Target, a bacterial protein with a cyclophilin-like fold: MPDTVRLSIDYQTFEIALYDNATTRAMCAALPQTIAMTRWGGEYYGSFSTRIAVDSDRRSDFQPGEVALWPAGNAFCIFFGPTPVSTGETPRMASPGVAIGKIAGDIEALHEMDDDIVATLSK

Starting design, a 64-residue minibinder: NLSEEEIEKRASEVLAIFGPPLFFIARNNGIDVSEDEMRALVKKYVAKGYDEQAVFKALQELFQ

Predicted structure:
Amino acid sequence: MPDTVRLSIDYQTFEIALYDNATTRAMCAALPQTIAMTRWGGEYYGSFSTRIAVDSDRRSDFQPGEVALWPAGNAFCIFFGPTPVSTGETPRMASPGVAIGKIAGDIEALHEMDDDIVATLSK
Amino acid sequence: NLSEEEIEKRASEVLAIFGPPLFFIARNNGIDVSEDEMRALVKKYVAKGYDEQAVFKALQELFQ
């Protein structure tokens, strides 16, 4: 399993530093993925084209720059700010999911992107 | 115990927060739910006394 994966949105690229867990390994085995995503407050989310096996601890609270798998939607999630269910300034997922990794570096571009985006996730 | 007006108000509050993820879950599971049908489902649970998070959890489970 690689230490990082690439996230491409339009002409922007990001590197994701992966966490080491069974779900992250399952996601990596299904790459590359092209994911149509929509915004929900400080989050983008969209379904993987294949079902990703979930076998890891789940949590609801995340940090800006973290990415996750939302089992309820078989969805890839990108957090960059508070969501409609956040109780404070940090991102909160609609129901518990698995932390996959964190974007290395600057995420400011995410705040200014369209409501709907197409992301490519690749090794 | 809740009036119809109170049920409608609470259903709108639930949908404002959780509507988009609920429609996403339903569609991802091959379930075609209109806005009117989703509101009716939410109102059913609100009328039973469920709070916003409990309504979301119940409907997430229903669609899966």

The target site combines aromatic side chains on strands (Trp40, Tyr45, Trp70), small helical residues (Ala72, Gly73) and loop residues (Pro84, Val85, Ala94, Ser95). The binder lays its first helix across the aromatics, while its third helix reaches target Ala72, Ala94 and Ser95.

Every structure and outcome here is a computed view of the interface, not a lab result. Each step edits the reference, the best binder so far, which is initially the starting design.

Is Pro20→Val an edit I'd regret ordering?

Prediction: Probably; modelled binding gets far worse. Binder Pro20, in the first helix, rests against target Trp40, and with valine the binder has no reliable placement. Proline's ring or its effect on helix shape may matter.

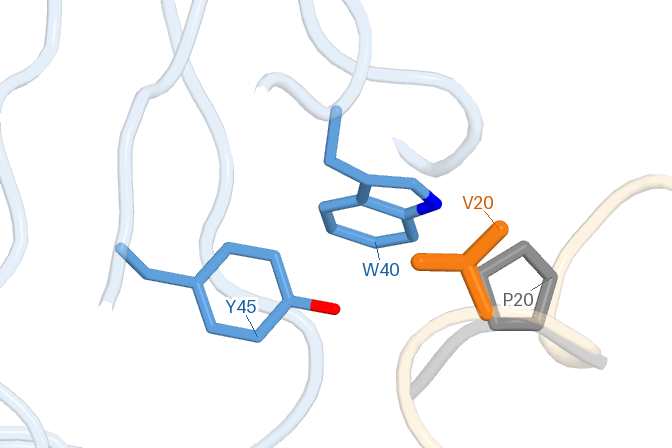
Pro20→Val near target Trp40 and Tyr45, with the old side chain gray, the new one orange and target residues blue. Dashes in these pictures mark polar contacts in a single prediction; the discussion ignores those that don't recur across predictions.

Does Gln60→Lys give the target a stronger partner than the reference?

Prediction: No, a weaker one is expected. Binder Gln60, in the third helix, touches target Ala72 and hydrogen-bonds to target Ser95. Lysine touches both but loses the bond, perhaps because it cannot act as an acceptor.

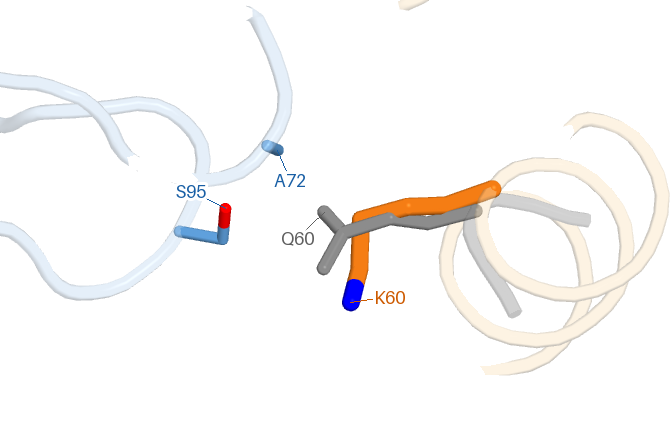
Gln60→Lys beside target Ala72 and Ser95.

Are Pro21→Gly, Phe24→Met and Phe56→Gly together predicted to strengthen or weaken binding?

Prediction: To weaken it greatly, leaving no dependable complex. In the reference, binder Pro21 meets target Trp40 and Trp70, binder Phe24 covers a patch including target Tyr45, Ser47 and Trp70, and binder Phe56 meets target Ala94. Two glycines could cost both packing and helix stability.

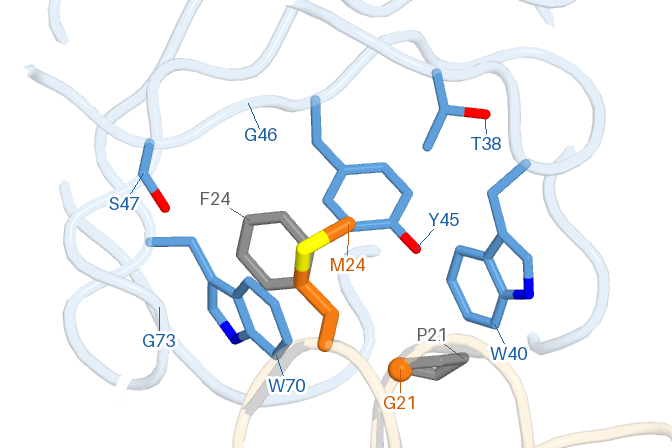
Phe24→Met and Pro21→Gly, overlaid on the reference pose, near target Trp40, Tyr45 and Trp70.

Does Phe24→Tyr render the binder less effective?

Prediction: Yes, it is modelled as less effective. Binder Tyr24 keeps target Tyr45 and hydrogen-bonds to target Ser47, but gives up target Gly46, Trp70, Gly73 and Ala75. Satisfying the hydroxyl may pull the ring out of place.

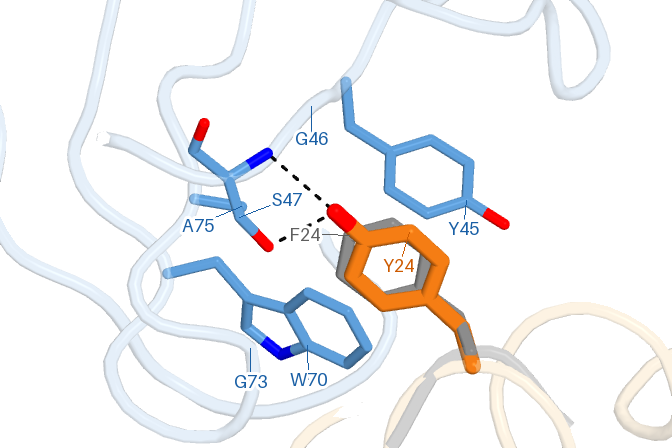
Phe24→Tyr among target Tyr45, Ser47 and Trp70.

Would I regret ordering Asn28→Thr, Phe56→Trp and Gln64→Met?

Prediction: Probably; computed binding gets worse. Binder position 28 loses hydrogen bonds to target Ser47 and Gly73, and the binder's last residue loses its bond to target Ala72. Binder Trp56 gains one to the backbone of target Ala94, apparently too little to compensate.

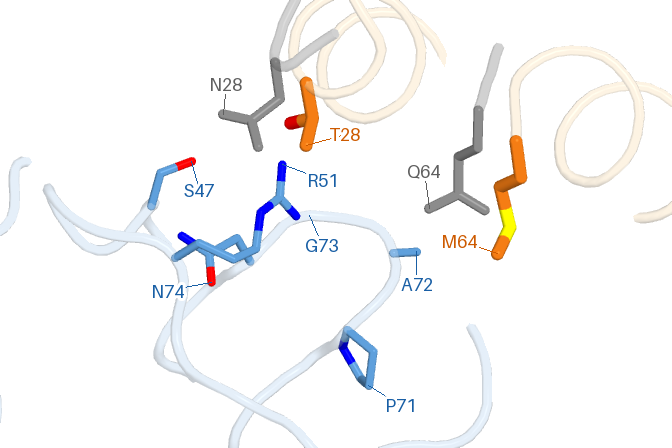
Asn28→Thr and Gln64→Met near target Ser47, Ala72 and Gly73.

Could you check whether Pro20→Tyr, Phe24→Tyr and Gln64→Arg make a stronger partner?

Prediction: No, a much weaker one, with no trustworthy docked model. The edits replace the binder's proline against target Trp40 and its glutamine bonded to target Ala72, and repeat the unfavorable Tyr24. Their effects cannot be separated.

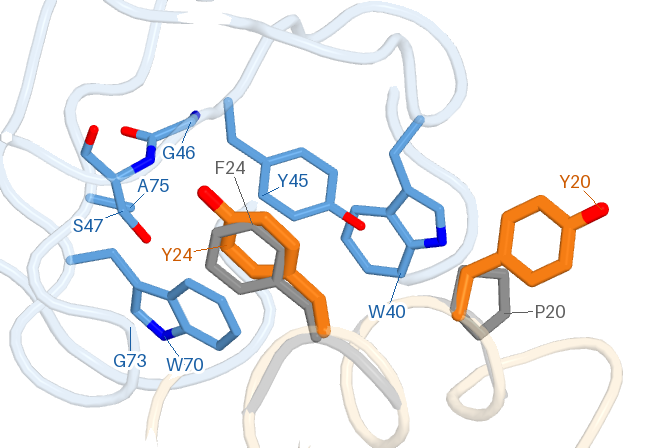
Phe24→Tyr and Pro20→Tyr, overlaid on the reference pose, near target Trp40, Tyr45 and Trp70.

Should Ile25→Thr, Asn28→Phe and Phe56→Tyr strengthen or weaken binding?

Prediction: They are expected to weaken it sharply, and the binder's position becomes uncertain. Binder Ile25 lies against target Trp70 and Ala72. Threonine offers less nonpolar surface there, and phenylalanine cannot make the side-chain hydrogen bonds of binder Asn28; either could contribute.

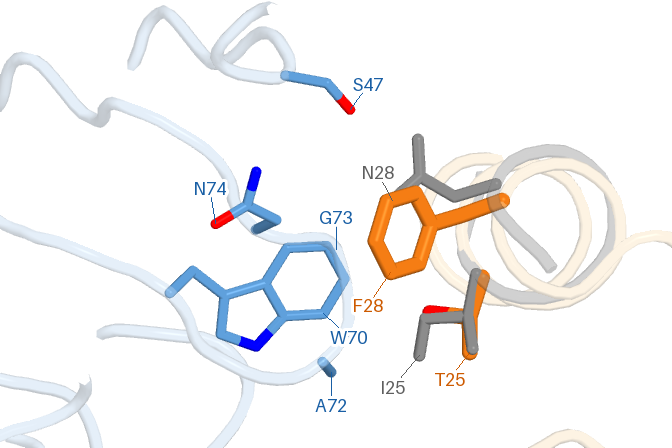
Asn28→Phe and Ile25→Thr near target Ser47, Trp70 and Ala72.

Do Phe18→Val, Phe24→Ala and Asn28→Ser make the binder less effective?

Prediction: Yes, far less, and no convincing complex emerges. Three first-helix side chains shrink at once, including binder Phe18, which leans on target Val85. The combined loss of reach may be too much, but no single edit can be blamed.

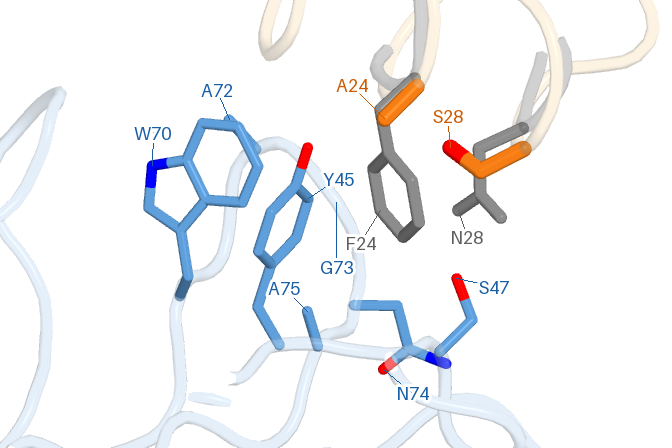
Phe24→Ala and Asn28→Ser, overlaid on the reference pose, near target Tyr45, Ser47 and Gly73.

Is Pro21→Trp something I'd regret ordering?

Prediction: Probably; predicted binding gets far worse and the pose is unresolved. Binder Pro21 sits against target Trp40 and Trp70, where another bulky indole may not fit.

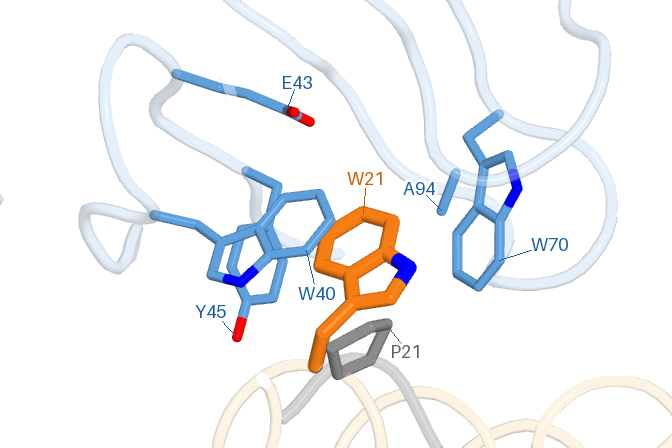
Pro21→Trp among target Trp40, Tyr45 and Trp70.

Do Pro21→Leu and Lys48→Gln give the target a stronger partner?

Prediction: Yes, a much stronger one is expected, and both edits enter the reference. Binder Leu21 keeps both target tryptophans and adds target Tyr45, while binder Phe18 gains target Trp40. Binder position 48, in the second helix, has no lasting contact before or after. Leucine filling the aromatic patch is the likelier cause, though it is not tested alone.

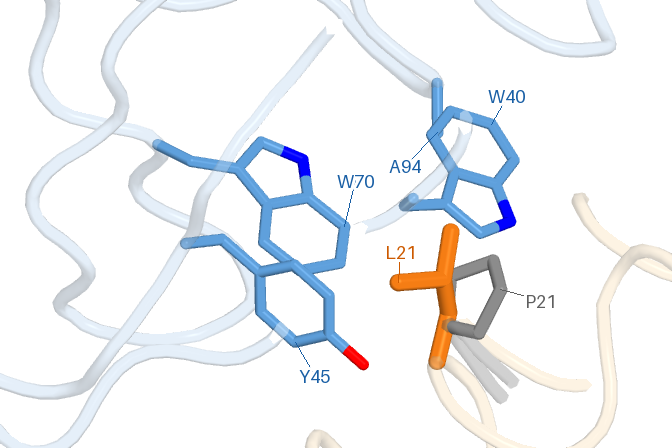
Pro21→Leu among target Trp40, Tyr45 and Trp70.

Are Ile25→Val, Gln60→Glu and Glu61→Asp predicted to strengthen or weaken binding?

Prediction: To strengthen it, so all three carry forward. Binder Glu60 keeps the hydrogen bond to target Ser95 and adds one to target Trp70, plausibly because a carboxylate can accept from both. Binder Val25 retains target Trp70 and Ala72, and binder Asn28 now bonds to the latter's backbone. Binder position 61 stays out of steady contact.

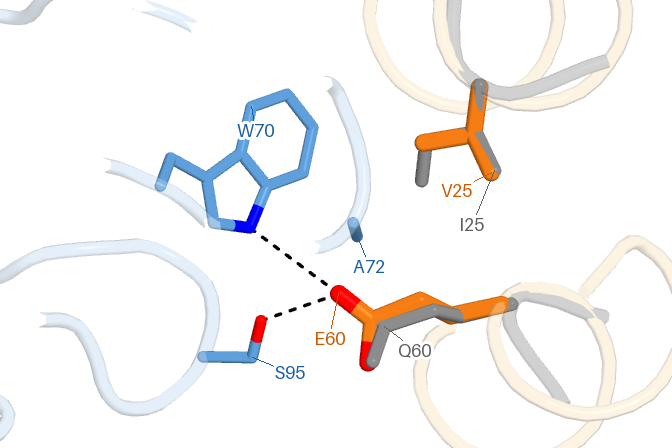
Gln60→Glu and Ile25→Val beside target Trp70, Ala72 and Ser95.

Do Pro20→Ala and Glu60→Lys render the binder less effective?

Prediction: Yes, far less, with no reliable bound arrangement. Binder Pro20 by now only grazes target Tyr45, although it may still shape the helix. Lysine cannot accept hydrogen bonds from target Trp70 and Ser95, consistent with its earlier showing.

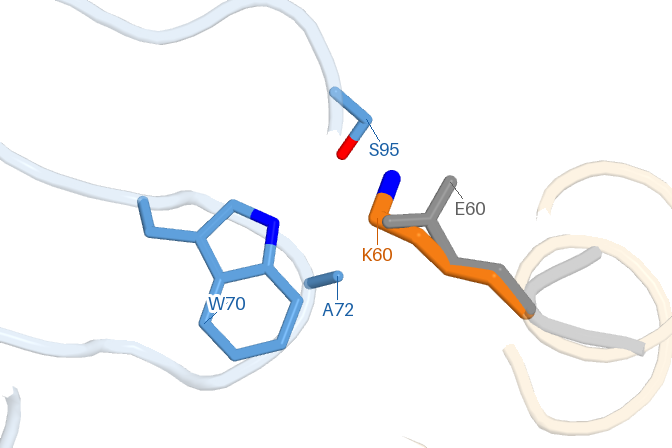
Glu60→Lys, overlaid on the reference pose, beside target Trp70, Ala72 and Ser95.

Would I regret ordering Pro20→Ala, Val25→Leu and Glu60→Asp?

Prediction: Probably; modelled binding gets much worse. Binder Ala20 and Leu25 keep their predecessors' contacts, but binder Asp60 loses the bonds to target Trp70 and Ser95, suggesting that the same charge on a shorter chain falls short. Binder Asn28 also switches partners, and binder Gln64 leaves target Ala72.

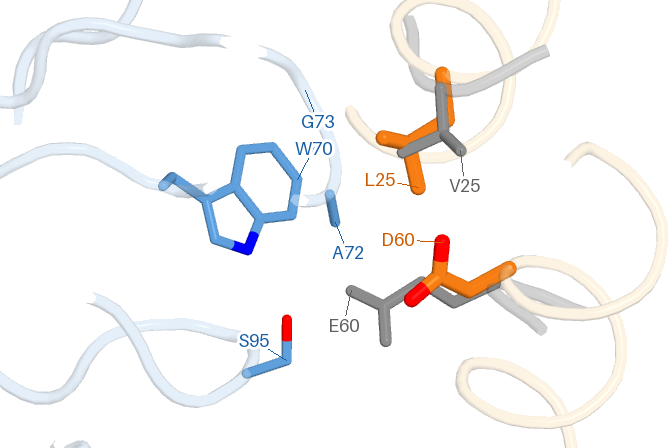
Val25→Leu and Glu60→Asp beside target Trp70, Ala72 and Ser95.

Could you check whether Leu21→Pro with Asn28→Glu makes a stronger partner?

Prediction: No, a weaker one is computed. Binder position 21 loses target Tyr45, and binder Phe18 loses target Trp40, undoing the earlier gains. Binder Glu28 hydrogen-bonds to target Ser47 instead of the backbone of target Ala72.

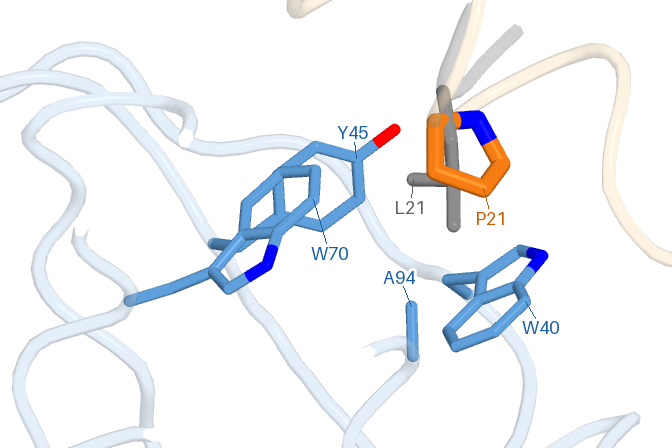
Leu21→Pro among target Trp40, Tyr45 and Trp70.

Should Phe18→Met, Leu21→Glu and Phe24→Leu strengthen or weaken binding?

Prediction: They are expected to weaken it greatly, leaving the placement in doubt. All three original side chains touch the target's aromatics. Burying glutamate against target Trp40, Tyr45 and Trp70 is one plausible cost.

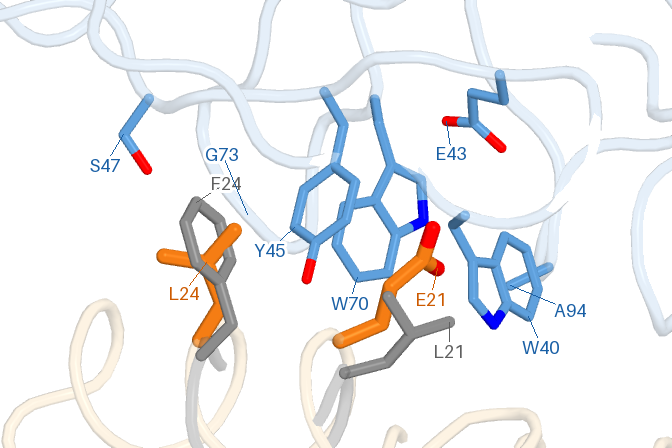
Phe24→Leu and Leu21→Glu near target Trp40, Tyr45 and Trp70.

Does Phe24→Ala render the binder less effective?

Prediction: No, it is modelled as more effective, and the edit joins the reference. Alanine gives up the ring's broad packing and only brushes target Trp70 and Gly73. However, binder Asn28 gains hydrogen bonds to target Arg51 and the backbone of target Pro71. Removing the ring may let this stretch of helix settle closer. The earlier variant containing Ala24 lacked that asparagine.

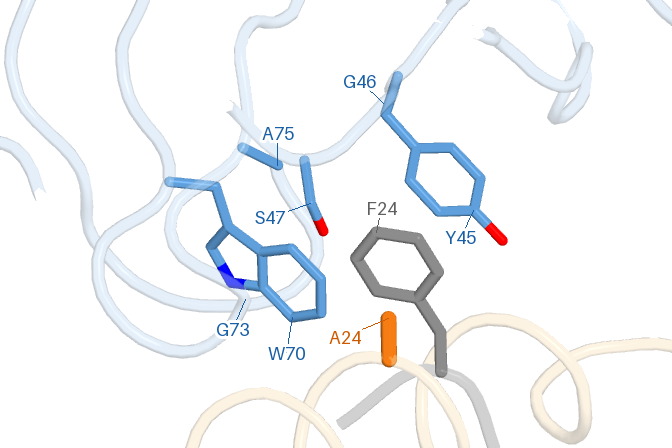
Phe24→Ala near target Tyr45, Trp70 and Gly73.

Are Phe18→Glu and Val25→Ile edits I'd regret ordering?

Prediction: Probably; computed binding gets far worse. Binder Phe18 lies against target Trp40 and Val85, whereas glutamate scarcely reaches the tryptophan, and its charge likely suits this nonpolar surface poorly. Binder Ile25 keeps valine's partners. Binder Gln53 and Gln64 also lose touch with target Val85 and Ala72, respectively.

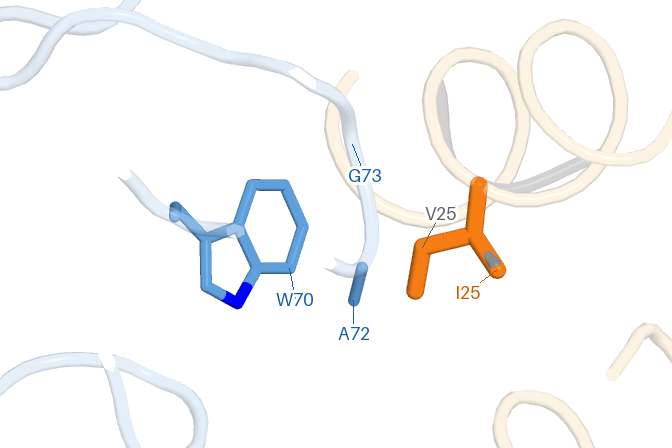
Val25→Ile beside target Trp70, Ala72 and Gly73.

Do Phe18→Tyr, Leu21→Phe and Glu60→Gln give the target a stronger partner?

Prediction: No, a far weaker one, without a credible pose to explain why. A rigid ring at binder position 21 might crowd the target's aromatics, but the added hydroxyl near target Val85 or the lost charge near target Ser95 could also matter.

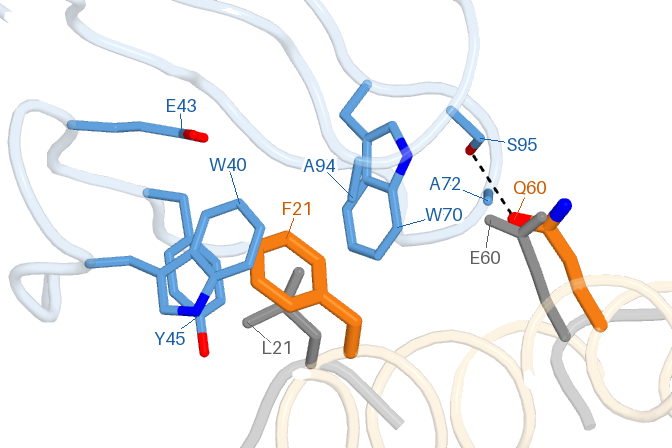
Leu21→Phe and Glu60→Gln near target Trp40, Trp70 and Ser95.

Are Leu21→Tyr, Gln53→Ile and Gln64→Asp predicted to strengthen or weaken binding?

Prediction: To weaken it greatly. Binder Tyr21 keeps leucine's aromatic partners, reaches target Ala94 and hydrogen-bonds to target Glu43 and Tyr45. Binder Ile53 still touches target Val85, while binder Asp64 loses target Ala72. These contacts do not explain so large a drop.

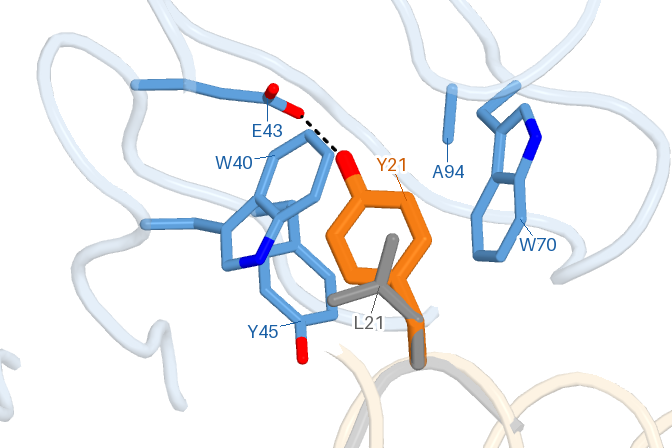
Leu21→Tyr among target Trp40, Glu43, Tyr45 and Trp70.

The best design overall, predicted to bind far better than the start, carries Pro21→Leu, Phe24→Ala, Ile25→Val, Lys48→Gln, Gln60→Glu and Glu61→Asp: NLSEEEIEKRASEVLAIFGPLLFAVARNNGIDVSEDEMRALVKKYVAQGYDEQAVFKALEDLFQ

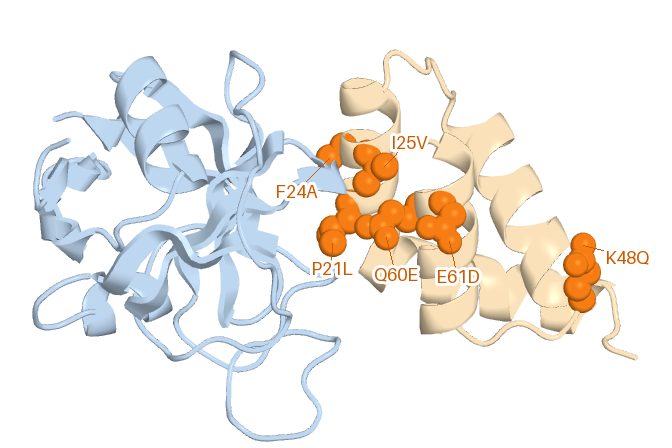
The final complex, with the target pale blue, the binder pale orange and side chains that differ from the start as orange spheres.

The predictions favor a nonpolar first-helix face against target Trp40, Tyr45 and Trp70: phenylalanine at binder position 18, leucine at 21 and valine at 25, with binder Ile17 bonding through its backbone to target Trp40. In that setting they prefer a small alanine at binder position 24 and asparagine at 28, which bonds to target Arg51 and the backbone of target Pro71 and Ala72. On the third helix, they favor glutamate at 60, an acceptor long enough to reach target Ser95. Binder Gln53, Phe56 and Gln64 complete the interface against target Val85, Ala94 and Ala72, respectively.

As single edits to the starting binder, Val20, Trp21, Tyr24 and Lys60 are disfavored. Combined edits also suggest, less firmly, keeping binder Pro20 and Asn28 and avoiding charge at 18 or 21, other aromatic rings at 21, and aspartate at 60.